Scientist: What is the target?

Colleague: It is the sulfur carrier subunit of molybdopterin synthase from Pseudomonadota, a small protein that helps make the molybdenum cofactor. The site is a face of strands and loops, edged by a helix.

Scientist: The target sequence is MSKPITLLYFAWLRERIGLAHEEIVLPDDVDTVEALIGYLRARGPRYAEALRPHETIRCAINQDFVEAGSRIHANDEVAFFPPVTGG

The starting binder, a nanobody, is EVQLVESGGGLVQPGGSLRLSCAASGRTSGIREIGWFRQAPGQEREFVALIHLKLGVTDYSDSAKGRFTISRDNAKNTVYLQMNSLKPEDTGVYFCAAELRGSLEWSYWGQGTQVTVSS

Computed backbone of the complex, before any changes:
Amino acid sequence: MSKPITLLYFAWLRERIGLAHEEIVLPDDVDTVEALIGYLRARGPRYAEALRPHETIRCAINQDFVEAGSRIHANDEVAFFPPVTGG
Amino acid sequence: EVQLVESGGGLVQPGGSLRLSCAASGRTSGIREIGWFRQAPGQEREFVALIHLKLGVTDYSDSAKGRFTISRDNAKNTVYLQMNSLKPEDTGVYFCAAELRGSLEWSYWGQGTQVTVSS
């Protein structure tokens, strides 16, 4: 099964990753925000640096704040942003 | 059907400040983000700042960081761009724009307000 999602990146996450948004298709076993972060970190050094474990990253699914254990479904819009936007 | 109207532009000396307003009307409940862009003569329109209306998340271009602040009023119908420490290179027409939920494009644009920074 395919699980297409849209990713949005803000502030220094956007700068470090080099994209404001992207569309990707997730494997079926990547079904939580925590699993998604791990999947993205494995894509390359820019993602690994942006999504470091020591950084507190906030997440929203379909414009609602969510926690790391929250489930991701096909066609979800997942936003990542820092807890202190703009400094 | 979203209408955006900018105001607050003008002539200001270097080092001065201006506050731009973007008034949104129409079917505003579908707006995900409001952003500010600017365009100098002979240049491409460039991103300045944005605010995500539900989440309150903001983002800035490198040229805006530390000098400009985007904000919204409590009624959620007006977005502001406070511009401090203005420089001649900030001169241009400033546009606000709206990006709707389910879209990755800035679908609605205001007519623009002129900002001129000159001594």
């Amino acid at each position: 099964m395919s699980k297409p999602i849209t990713l949005l990146y803000f502030a220094w996450l956007r700068e470090r990753i080099g994209l404001a948004h992207e569309e990707i298709v997730l494997p079926d076993d990547v079904d939580t925000v925590e699993a998604l972060i791990g999947y993205l970190r494995a894509r390359g050094p820019r993602y690994a640096e942006a999504l470091r474990p020591h950084e507190t990253i906030r997440c929203a699914i379909n414009q609602d704040f969510v926690e790391a254990g929250s489930r991701i479904h096909a066609n979800d819009e997942v936003a990542f942003f820092p807890p202190v936007t703009g400094g | 059907e979203v209408q955006l109207v900018e105001s607050g532009g003008g002539l200001v000396q270097p080092g001065g400040s201006l506050r731009l307003s973007c008034a949104a009307s129409g079917r505003t409940s579908g707006i995900r983000e409001i952003g500010w862009f600017r365009q100098a003569p002979g240049q491409e329109r460039e991103f300045v700042a944005l605010i995500h209306l539900k989440l309150g998340v903001t983002d800035y271009s490198d040229s805006a960081k530390g000098r400009f602040t985007i904000s919204r009023d409590n009624a959620k119908n007006t977005v502001y761009l406070q511009m401090n420490s203005l420089k001649p290179e900030d001169t241009g027409v400033y546009f606000c724009a709206a990006e709707l939920r389910g879209s990755l494009e800035w679908s609605y644009w205001g007519q623009g307000t002129q900002v001129t920074v000159s001594s």

Numbering runs sequentially along each chain, without an antibody scheme. How do they meet?

Colleague: Every structure and binding outcome here is a computational prediction, not a measurement. The nanobody's CDR2 covers the target's F10, F81 and Q63, near the helix carrying R14 and E15. CDR1 reaches target L8 and E77, and CDR3 touches T6, H21 and Q63.

Scientist: Take each mutant against the parent sequence, meaning the best so far. What do H52L and D59P do in CDR2?

Colleague: The mutant is a poorer predicted binder, with no reliable pose. In the parent, H52 rests against target Q63, while D59 touches F10 and A11, hydrogen-bonds to the A11 backbone and forms a salt bridge with R14. Both replacements are nonpolar, and either could be responsible.

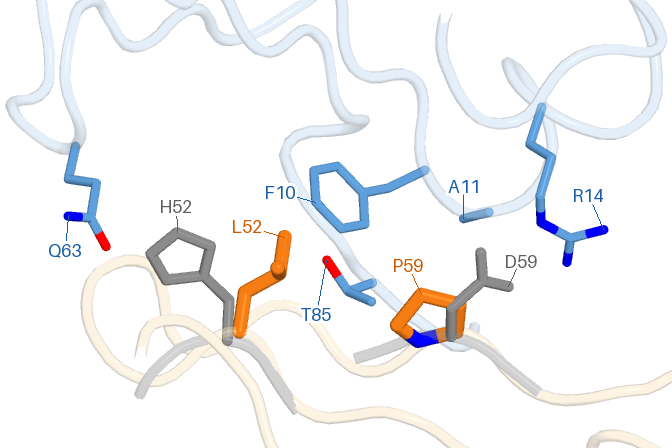
H52L and D59P on the parent's pose near target F10, A11, R14 and Q63, with old side chains gray, new ones orange and target residues blue. Dashes in these pictures mark polar contacts in a single prediction; some don't hold up in repeat predictions, and the text doesn't count them.

Scientist: And L55F with V57F?

Colleague: This pair makes a poorer predicted binder, whose placement is uncertain. L55 sits against target A60, Q63, F65 and F81, and V57 against F10 and F81. Added rings may crowd that patch, though their effects cannot be separated.

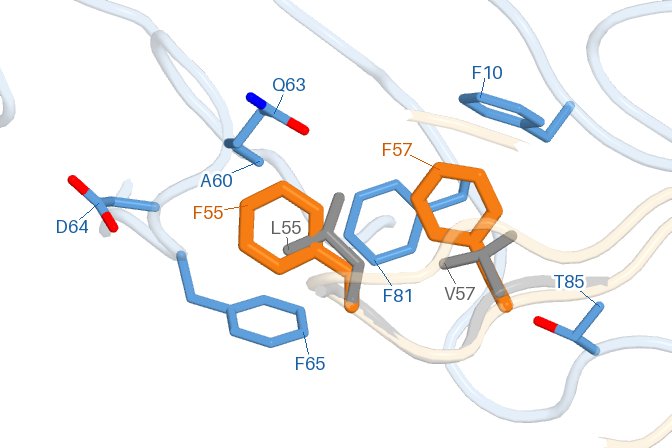
L55F and V57F on the parent's pose near target F10, A60, Q63, F65 and F81.

Scientist: What about L55S plus L104I in CDR3?

Colleague: The result is a poorer predicted binder without a dependable pose. Serine is small and polar where leucine covers largely hydrophobic surface. L104, which touches target T6 and H21, changes too, so the cause is open.

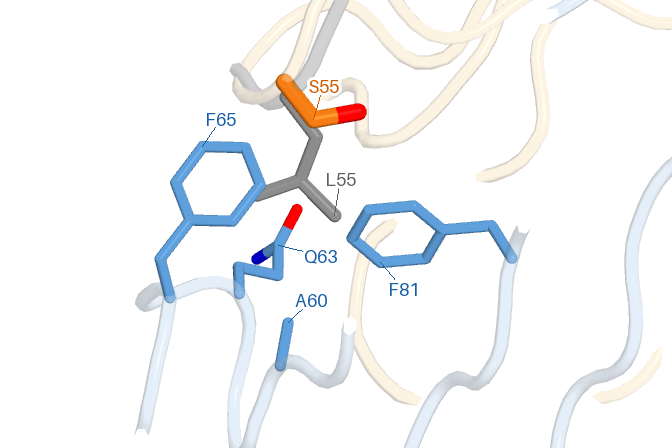
L55S on the parent's pose beside target A60, Q63, F65 and F81.

Scientist: D59Y alone?

Colleague: It is a poorer predicted binder, and no clear pose emerges. Tyrosine is bulky and lacks the charge that pairs with target R14, and either difference may matter.

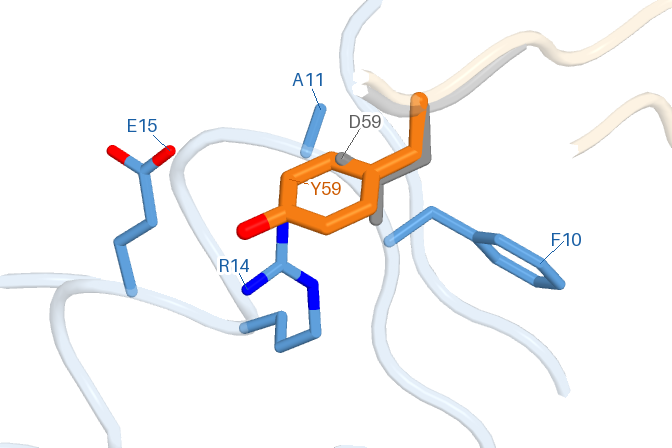
D59Y on the parent's pose near target F10, A11, R14 and E15.

Scientist: How do R32A in CDR1 and R101T in CDR3 fare?

Colleague: Together they give a poorer predicted binder, with its position unresolved. R32 lies against target L8 and forms a salt bridge with E77, while R101 touches Q63. Losing the bridge is one possible cause, but both side chains become shorter and neutral.

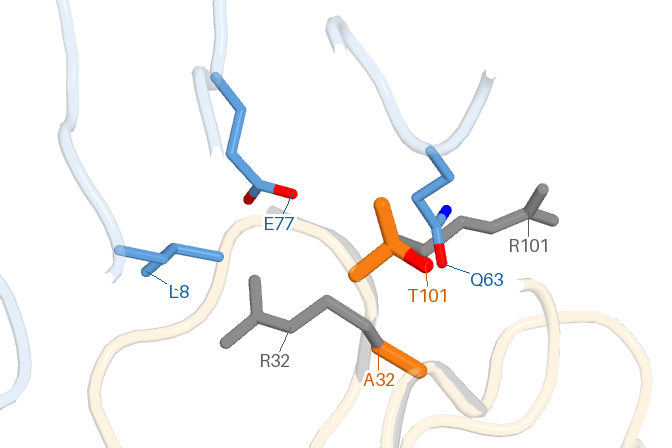
R32A and R101T on the parent's pose near target L8, Q63 and E77.

Scientist: And L104I by itself?

Colleague: As a predicted binder, it is about level with the parent, which stays. Isoleucine keeps the contact with target H21 and gives up T6. That tolerance points to L55S as the likely problem in the earlier pair.

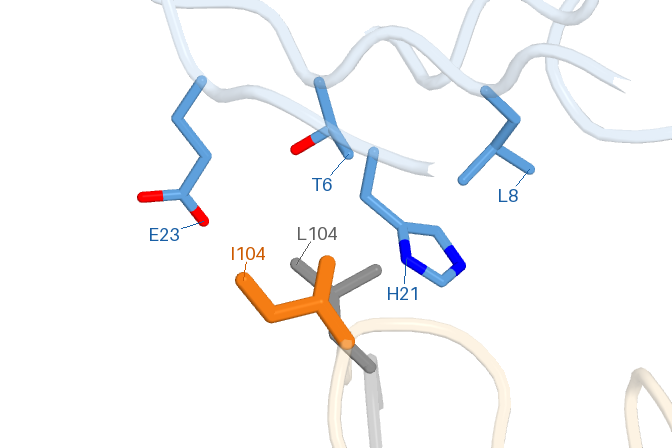
L104I beside target T6, L8, H21 and E23.

Scientist: What happens with R32H and L55I?

Colleague: That mutant is a poorer predicted binder and has no convincing pose. Histidine is shorter and mostly neutral, an unlikely salt-bridge partner for target E77. Isoleucine branches nearer the backbone than leucine and may fit differently against F65 and F81. Neither substitution is isolated.

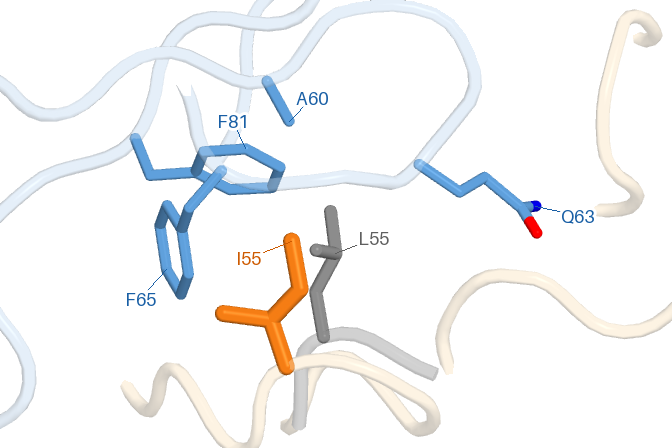
L55I beside target A60, Q63, F65 and F81.

Scientist: L50M, in CDR2?

Colleague: Methionine there makes a poorer predicted binder, with no trustworthy placement. L50 leans on target F10, and a branched leucine may support that ring better than a flexible, linear chain.

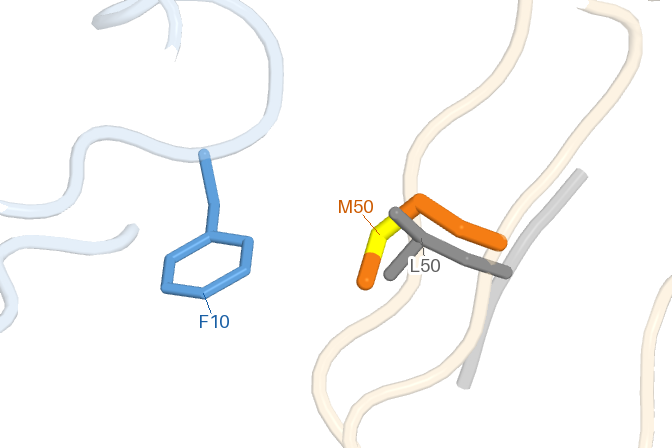
L50M beside target F10.

Scientist: What does T58L do in the same loop?

Colleague: It yields a better predicted binder and becomes the parent sequence. Both threonine and leucine only graze target A11, so direct contact does not explain the gain. The binder's K54 picks up a hydrogen bond to the Q63 backbone, which may reflect a shift in the loop.

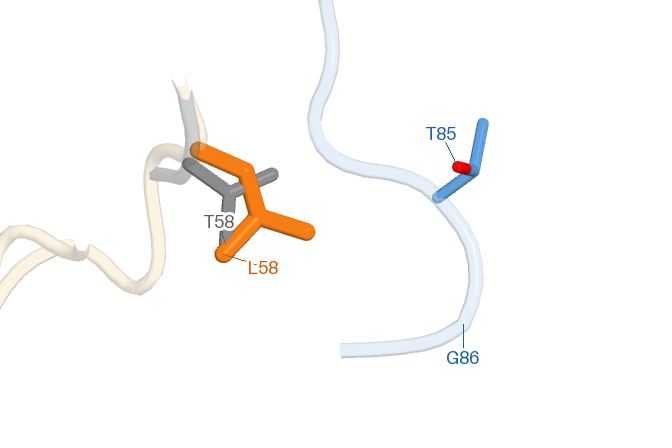
T58L near target T85 and G86.

Scientist: And G30S in CDR1?

Colleague: The mutant is a poorer predicted binder. Neither residue touches the target consistently, so contacts offer no explanation. Glycine may allow a loop shape that serine disfavors.

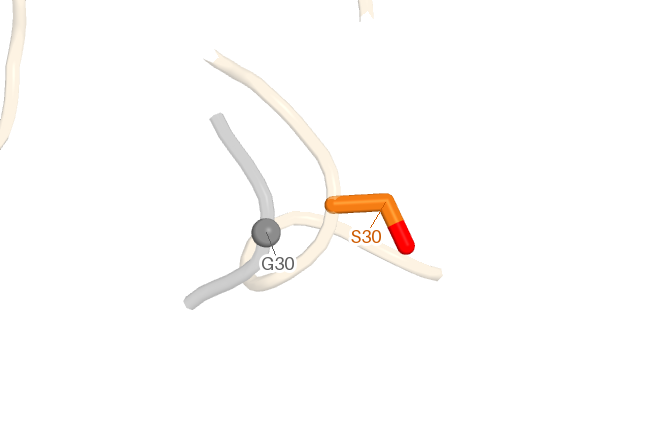
G30S, with no target residue close enough to draw.

Scientist: What about R101Y?

Colleague: This is a far better predicted binder, and it is carried forward. Arginine touches only target Q63, whereas tyrosine lies against N62, Q63 and E77 and hydrogen-bonds to N62. A rigid ring with a hydroxyl seems well suited to this polar surface. The gain comes despite losing K54's hydrogen bond to Q63.

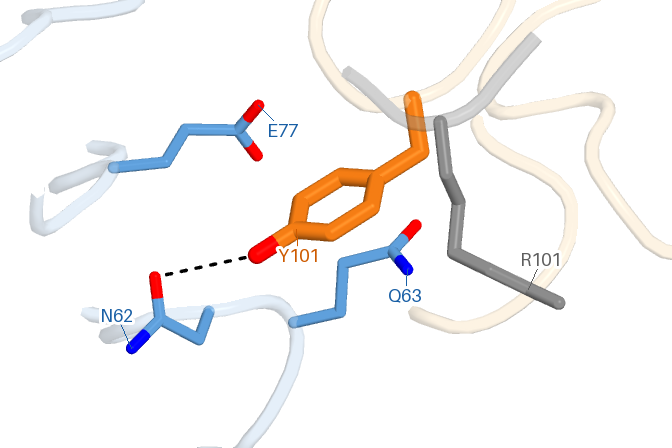
R101Y beside target N62, Q63 and E77.

Scientist: How about E33S in CDR1 with V57I?

Colleague: They produce a better predicted binder, and both enter the parent sequence. Isoleucine keeps valine's contacts with target F10 and F81 and also reaches V84. Serine gives up glutamate's contact with F10, but removes a charge from beside that ring. The binder's H52 also gains a hydrogen bond to Q63. Either substitution, or both, could account for the improvement.

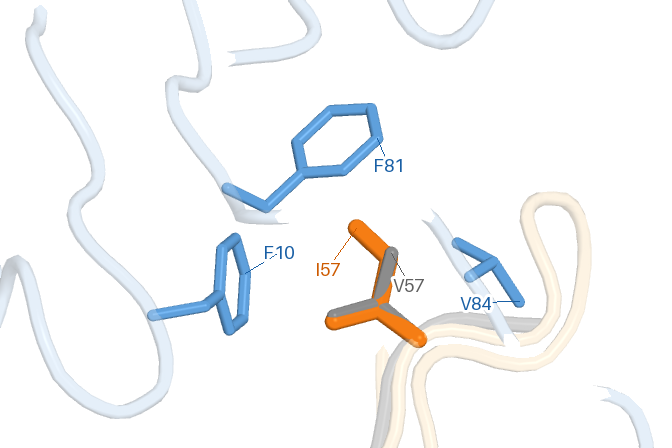
V57I beside target F10, F81 and V84.

Scientist: D59V on that parent?

Colleague: It is a far poorer predicted binder, lacking a credible pose. Valine is close to aspartate in size, but its side chain can neither pair with target R14 nor hydrogen-bond to A11.

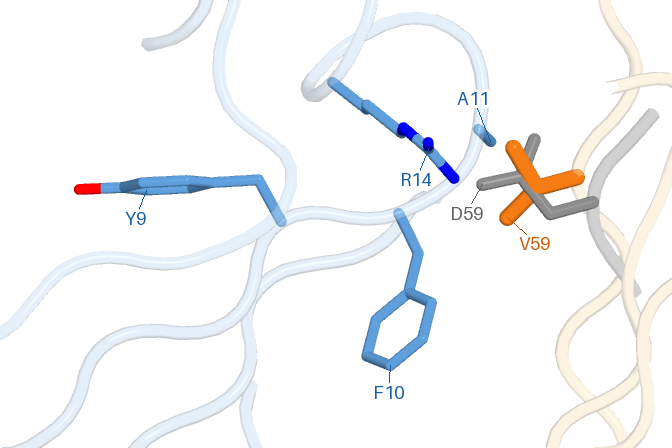
D59V near target Y9, F10, A11 and R14.

Scientist: And D59L?

Colleague: Leucine also gives a far poorer predicted binder with no settled pose. It resembles aspartate in shape, so together with valine and tyrosine it suggests that the missing carboxylate matters more than size.

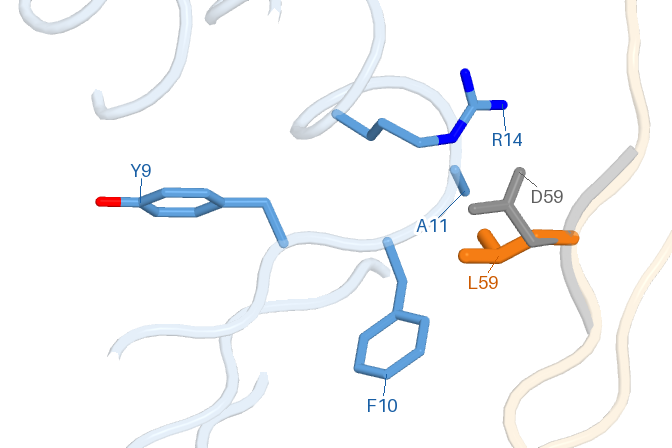
D59L on the parent's pose near target Y9, F10, A11 and R14.

Scientist: What does I57L do?

Colleague: The swap makes a poorer predicted binder. Leucine still touches target F10 and F81 but misses V84. The binder's H52 loses its hydrogen bond to Q63 and picks up contact with F10, while D59 trades packing against A11 for R14. Isoleucine's branching appears to seat the loop better.

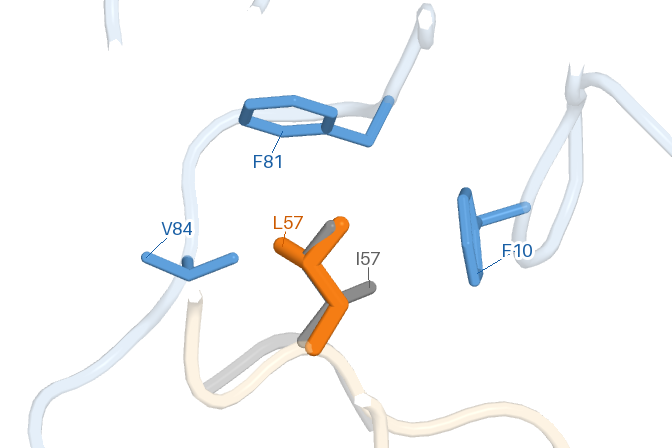
I57L beside target F10, F81 and V84.

Scientist: And H52T?

Colleague: That is a poorer predicted binder. Histidine touches and hydrogen-bonds to target Q63, whereas threonine touches F10 instead, and the binder's L55 loses contact with A60. Threonine is probably too short to hold Q63.

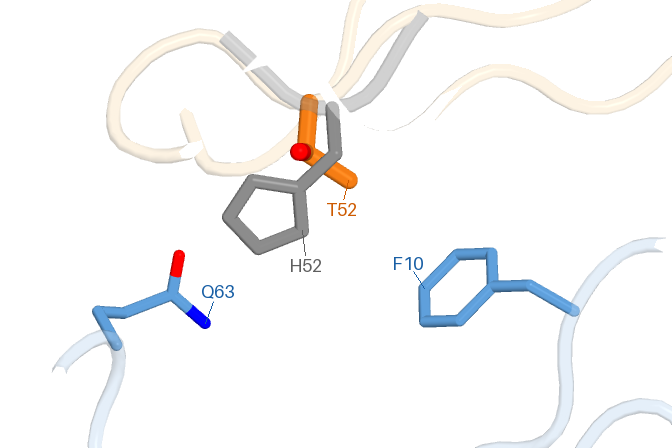
H52T beside target F10 and Q63.

Scientist: What about L58F?

Colleague: Phenylalanine makes it a poorer predicted binder. Where leucine just brushes target A11, the ring rests on G86 in the tail, and the binder's H52 gains contact with F10. These added contacts do not explain the decline.

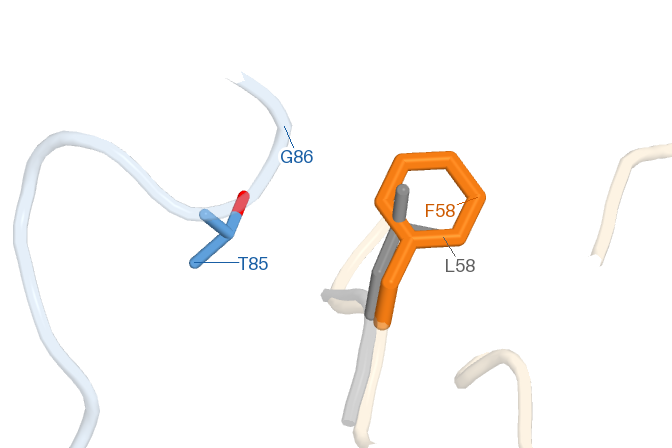
L58F near target T85 and G86.

Scientist: Which design is best overall?

Colleague: The one carrying E33S, V57I, T58L and R101Y. It is a far better predicted binder than the start, with a confidently modelled interface. Its sequence is EVQLVESGGGLVQPGGSLRLSCAASGRTSGIRSIGWFRQAPGQEREFVALIHLKLGILDYSDSAKGRFTISRDNAKNTVYLQMNSLKPEDTGVYFCAAELYGSLEWSYWGQGTQVTVSS

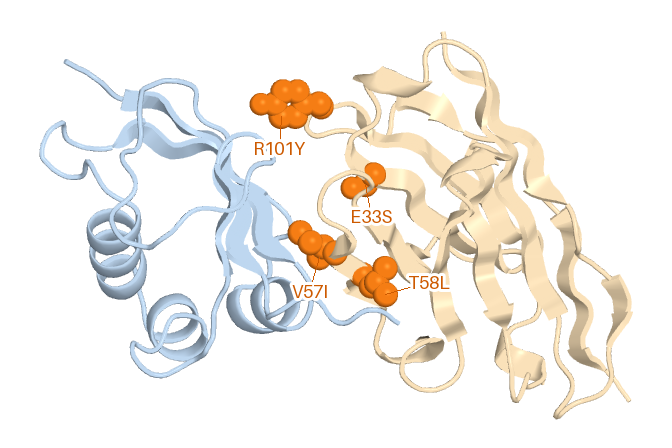
The final complex, with the target pale blue, the binder pale orange and side chains that differ from the start as orange spheres.

Scientist: So what does this target want from a binder?

Colleague: The predictions favor aliphatic side chains over the target's aromatic patch: L50 against F10, L55 against F65 and F81, and I57 spanning F10, F81 and V84. Around these, they favor specific polar partners: D59 for target R14 and the A11 backbone, H52 for Q63, and Y101 for N62. R32 keeps its salt bridge with target E77, though it is never changed alone. Away from the center, the binder does best with leucine at 58 and glycine at 30, while 104 accepts leucine or isoleucine.

Above all, the predictions argue against a hydrophobic residue at 59. They also disfavor threonine at 52, methionine at 50, leucine at 57 and phenylalanine at 58, and, less certainly, any replacement of L55. Around the target's aromatic patch, being hydrophobic seems insufficient unless the shape also fits.